The starting design is a nanobody (VHH) of 120 residues, and its target is a RidA family protein from Enterobacteriaceae.

Target sequence: MTREVLPAPLPDPAQPFSWITRGAGLLFTGHGPVRADGTLETGSSEKQIALTLSNLRDTLQAAGSNCDRVLQMTVWLCRVEDVPLLDRLYRQFFSAPWPNRATVIVERLVADGMNIEIAATALAGEQ

Starting nanobody: EVQLVESGGGLVQAGGSLRLSCAASGFTVSSGNMTWYRQAPGKEREWVAAIFFNGRTYYADSVKGRFTISRDNSKNTVYLQMNSLKPEDTAVYYCNVFVEDPDGLYDNYWGQGTQVTVSS

Residues are numbered sequentially along each chain, not by an antibody scheme. All structures and binding effects here come from computation rather than measurement.

The nanobody sits mainly against the target's helices. In CDR3, Y106 lies against target K47 and A50, its backbone hydrogen-bonding to target E46. F98 rests on target A50 and F93, while D107 and N108 hydrogen-bond to target Q92. In CDR1, N33 hydrogen-bonds to target D58. In CDR2, F52 touches target P9 and D58, F53 touches target A36, and Y58 covers target Q61 and A62. From the framework, W47 meets target Q61 and N66, and D61 meets target E126.

Each variant carries one nanobody mutation and is compared with the baseline, the best design so far.

## Methionine at 108

Would you estimate that N108->M improves, impairs or maintains binding? It likely improves it.

In CDR3, N108 makes several hydrogen bonds to target Q92. Methionine keeps the one from its own backbone and trades the others for packing against target Q92 and F93. Nanobody N96 also gains a hydrogen bond to target R57. A flexible, nonpolar side chain probably suits the neighboring aromatic ring better than an amide does. This variant becomes the baseline.

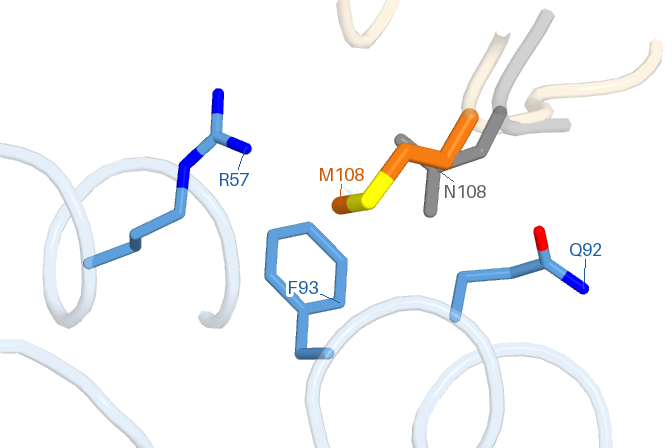
N108->M near target R57, Q92 and F93, with the old side chain in gray, the new one in orange and target residues in blue. The close-ups each come from a single predicted structure, whose polar contacts are dashed; the text counts only contacts that most of the models share.

## Phenylalanine at 108

Briefly, what does M108->F do to predicted binding? It impairs it severely.

Methionine fits against target Q92 and F93, but with phenylalanine the nanobody has no reliable placement on the target. Being nonpolar is apparently not enough: a rigid ring may be unable to settle where a slender chain can. M108 stays.

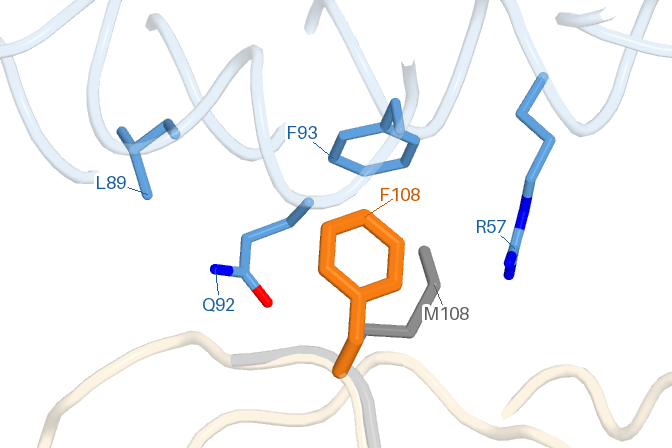
M108->F laid onto the baseline's pose, near target R57, L89, Q92 and F93.

## Alanine at 99

Does V99->A undermine what the baseline already does well? No, it is predicted to build on it.

Neither valine nor alanine at this CDR3 position touches the target consistently. The gains lie nearby: nanobody F98 reaches target L89, and the backbone hydrogen bond from nanobody Y106 to target E46, seen in the starting design, shows up again. The smaller side chain may let the loop seat itself better. A99 joins M108 in the baseline.

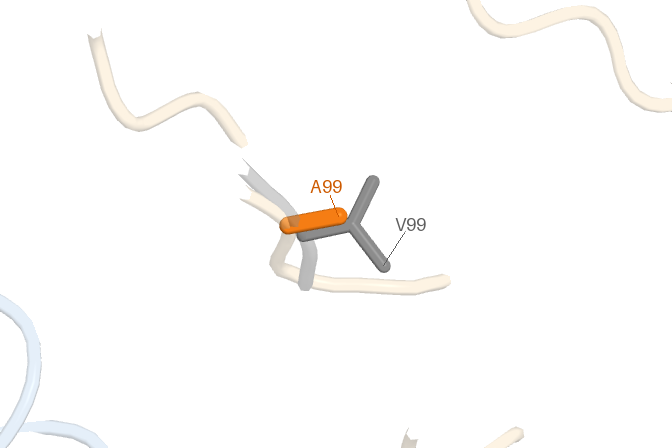
V99->A, with no target residue close enough to be drawn.

## Asparagine at 52

Does F52->N leave binding intact? No, predicted binding suffers badly.

The CDR2 phenylalanine lies against target P9 and D58, whereas the asparagine variant yields no dependable complex. Aromatic rings stack well on proline, and a small amide probably cannot replace that surface. F52 is kept.

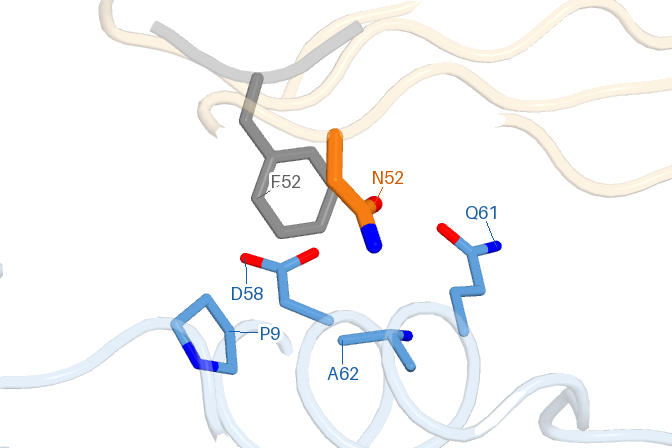
F52->N near target P9, D58, Q61 and A62.

## Threonine at 100

Is predicted binding up, down or flat after E100->T? Sharply down.

In this baseline, E100 of CDR3 forms a salt bridge with target K47. Threonine is shorter and uncharged, and the modelled binding mode becomes uncertain. Losing the charge pair is a plausible cause, though a change in loop shape could contribute. E100 remains.

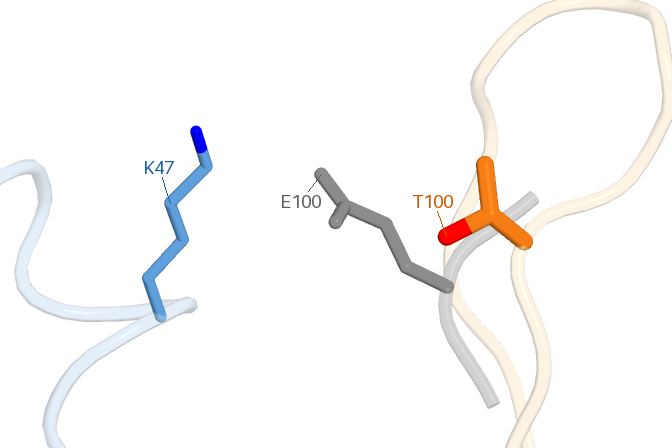
E100->T laid onto the baseline's pose, near target K47.

## Tyrosine at 98

If the baseline acquires F98->Y, which way would binding move? Downward, most likely, and a long way.

F98 of CDR3 nestles among target A50, L89, Q92 and F93. Tyrosine adds only a hydroxyl, yet no convincing complex emerges. This largely nonpolar site may offer neither room nor a hydrogen-bond partner for the extra group. The baseline keeps F98.

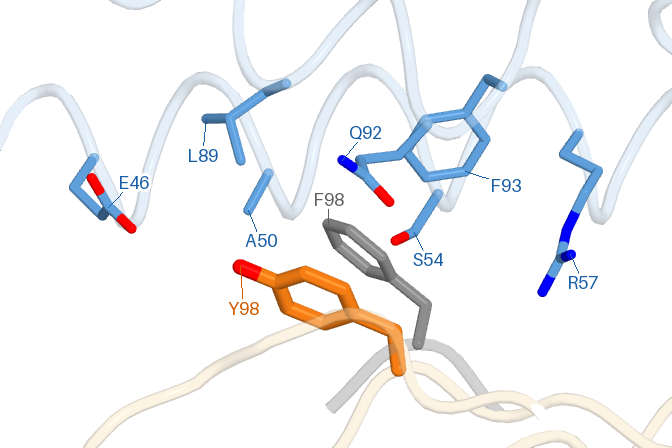
F98->Y laid onto the baseline's pose, near target E46, A50, S54, R57, L89, Q92 and F93.

## Glutamine at 52

Should we expect F52->Q to improve, impair or maintain binding? It likely impairs it greatly.

Glutamine reaches farther than asparagine, but it too leaves the nanobody without a trustworthy placement. Extra length seems no substitute for the broad face that phenylalanine presents to target P9 and D58. The mutation is dropped.

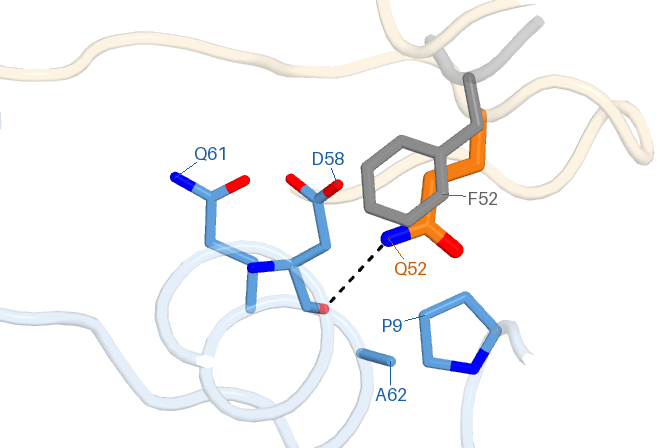
F52->Q near target P9, D58, Q61 and A62.

## Asparagine at 50

In brief, how does the nanobody's A50->N affect predicted binding? It impairs it.

This CDR2 alanine only grazes target Q61, and asparagine forms a hydrogen bond to it. The contacts alone do not explain the decline. Perhaps the bond fails to repay the cost of stripping water from an amide and fitting it in. The alanine stays.

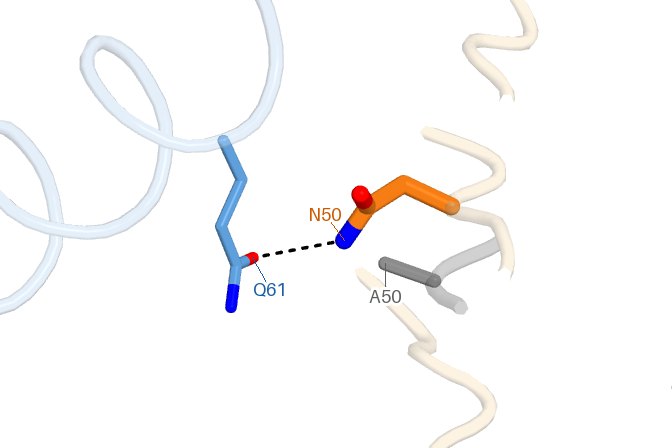
Nanobody A50->N beside target Q61.

## Threonine at 106

Does Y106->T undercut the baseline's strengths? Yes, it is expected to weaken binding drastically.

Y106 of CDR3 spreads over target K47 and A50, and its backbone hydrogen-bonds to target E46. With threonine, no clear binding mode is found. The backbone groups are still present, so the likelier loss is the ring, which can lie along the hydrocarbon part of lysine. Y106 is retained.

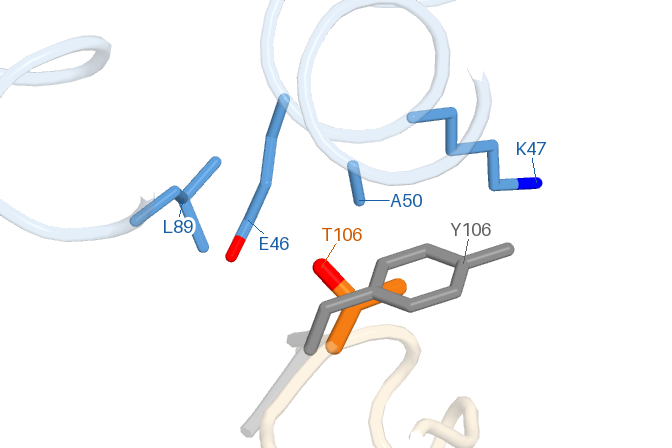
Y106->T near target E46, K47, A50 and L89.

## Leucine at 52

Does predicted binding survive F52->L intact? No, it is heavily impaired.

Leucine keeps the position nonpolar, yet its complex is as uncertain as those of the two amides. Together, the three variants suggest that the patch at target P9 and D58 wants the size and flat shape of a ring. The baseline is unchanged.

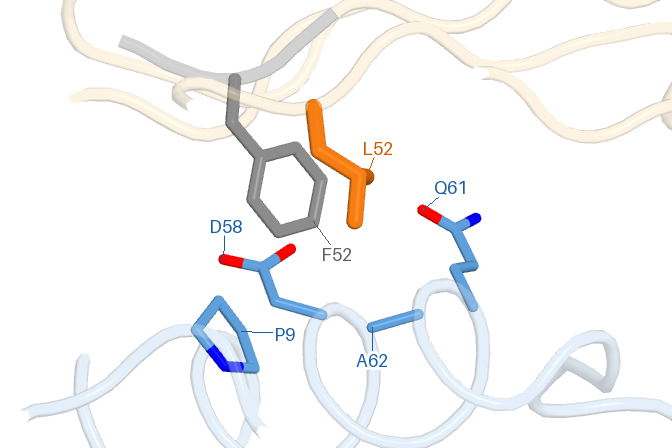
F52->L near target P9, D58, Q61 and A62.

## Alanine at 106

Up, down or flat: where is binding expected to go after Y106->A? Far down.

A methyl group cannot span target K47 and A50 as tyrosine does, and the nanobody again lacks a dependable placement. Polar threonine and nonpolar alanine fare alike, pointing to lost side-chain surface as the shared problem. Tyrosine stays.

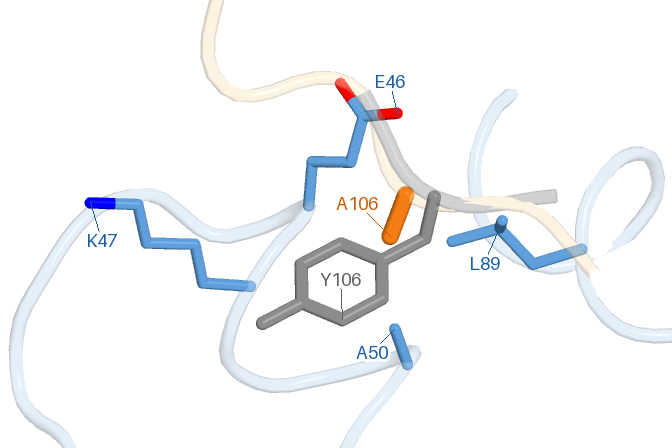
Y106->A near target E46, K47, A50 and L89.

## Tryptophan at 96

Suppose the baseline takes on N96->W: which direction would binding move? Steeply downward, most likely.

N96, at the base of CDR3, hydrogen-bonds to target R57. The tryptophan variant gives no credible complex. Its large ring lacks the amide oxygen that can accept a bond from arginine, and it may also crowd the interface. N96 is kept.

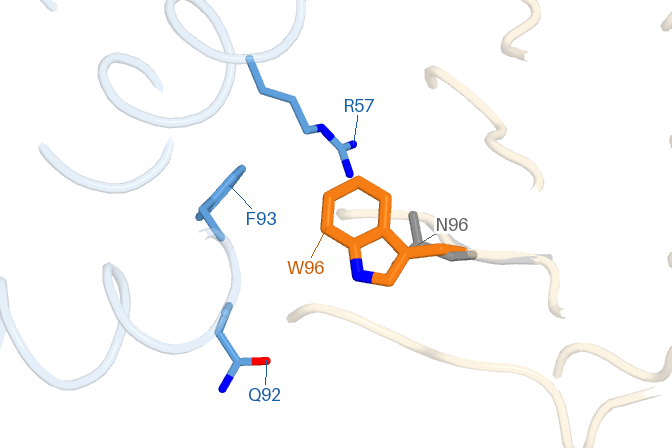
N96->W laid onto the baseline's pose, near target R57, Q92 and F93.

## Asparagine at 108

Is M108->N likely to improve, impair or maintain binding? It likely impairs it severely.

This restores the starting residue, now alongside A99. Methionine lies against target Q92 and F93, while asparagine leaves the complex poorly defined. Since the starting design does dock with N108, the nonpolar contact may matter more once position 99 is alanine. M108 remains.

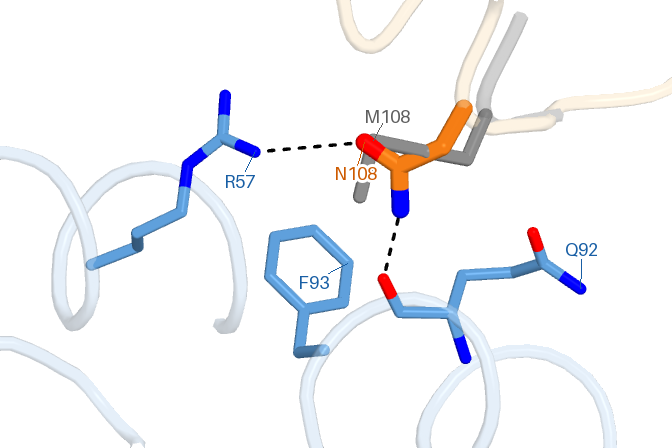
M108->N near target R57, Q92 and F93.

## Valine at 107

Briefly, what follows for predicted binding from D107->V? It improves greatly.

In this baseline the CDR3 aspartate only brushes target Q92, and valine does the same. Around it, however, the backbone of nanobody Y106 gains a hydrogen bond to target Q92, M108 reaches target R57, and framework D61 meets target G125. Nanobody F53 loses touch with target A36.

The benefit appears indirect. Valine favors an extended backbone and may position its neighbors better, while removing a charge that has no evident partner. The baseline now carries A99, V107 and M108.

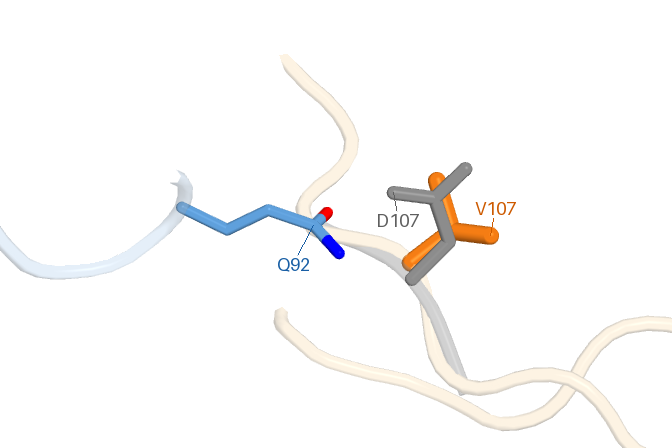
D107->V beside target Q92.

## Asparagine at 108, with V107

Does M108->N undermine what this new baseline does well? Yes, predicted binding falls a long way.

Asparagine makes backbone and side-chain hydrogen bonds with target Q92, but gives up methionine's packing on target R57, Q92 and F93. Nanobody F53 regains target A36, while Y37 loses its hydrogen bond to target R57, F98 leaves target L89, and D61 leaves target G125. Methionine thus seems to help seat the wider interface. It stays.

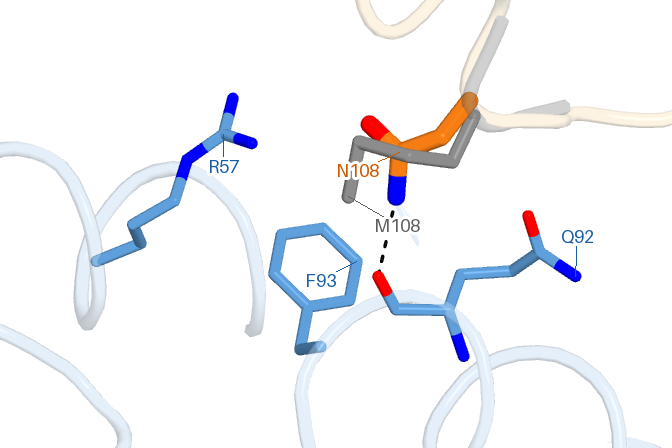
M108->N in the V107 background, near target R57, Q92 and F93.

## Tyrosine at 98, with V107

Does F98->Y leave this baseline's binding intact? No, the predicted loss is large.

F98 rests on target A50, L89 and F93, and tyrosine once more gives no reliable complex. The same result in two backgrounds supports the idea that this site tolerates a hydroxyl poorly. F98 is retained.

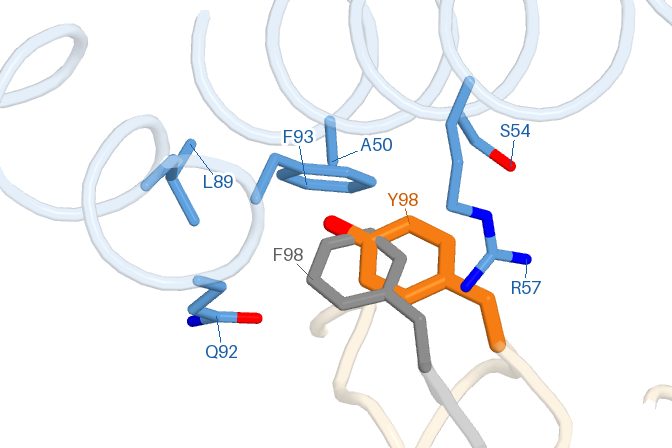
F98->Y in the V107 background, near target A50, S54, R57, L89, Q92 and F93.

## What this target wants

The best design carries V99->A, D107->V and N108->M. It has a confidently modelled interface and is predicted to bind far better than the start.

Its sequence: EVQLVESGGGLVQAGGSLRLSCAASGFTVSSGNMTWYRQAPGKEREWVAAIFFNGRTYYADSVKGRFTISRDNSKNTVYLQMNSLKPEDTAVYYCNVFAEDPDGLYVMYWGQGTQVTVSS

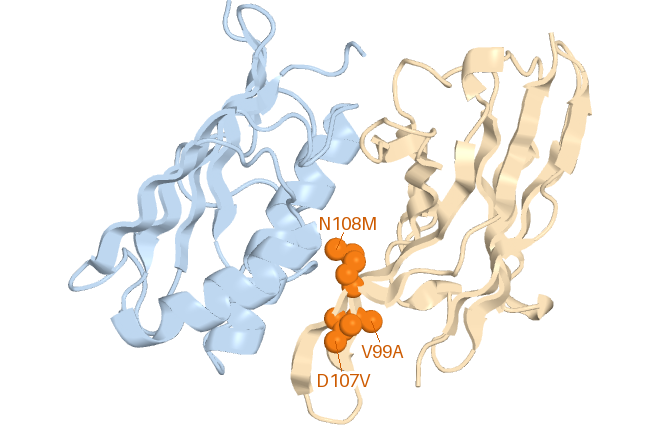
The whole final complex, with the target in pale blue, the nanobody in pale orange and side chains that differ from the start as orange spheres.

The predictions favor three aromatic anchors on the nanobody: F52 against target P9 and D58, F98 against target A50, L89 and F93, and Y106 across target E46, K47 and A50. At 108 they favor flexible, nonpolar methionine, which fits against target R57, Q92 and F93. Alanine at 99 and valine at 107 appear to help by arranging these CDR3 contacts.

Among polar residues, they favor compact N96 facing target R57. They also prefer glutamate to threonine at 100, although its salt bridge to target K47 is not among the best design's contacts. Nanobody N33 and Y37 hydrogen-bond to target D58 and R57, respectively, and E44, W47, Y58 and D61 extend the interface, but none of these is varied here.

The predictions argue against replacing the ring at 52 or 106 with a smaller side chain, adding a hydroxyl at 98, or putting a bulky ring at 96 or 108. They also disfavor asparagine at nanobody positions 50 and 108, where added hydrogen bonds come with weaker predicted binding.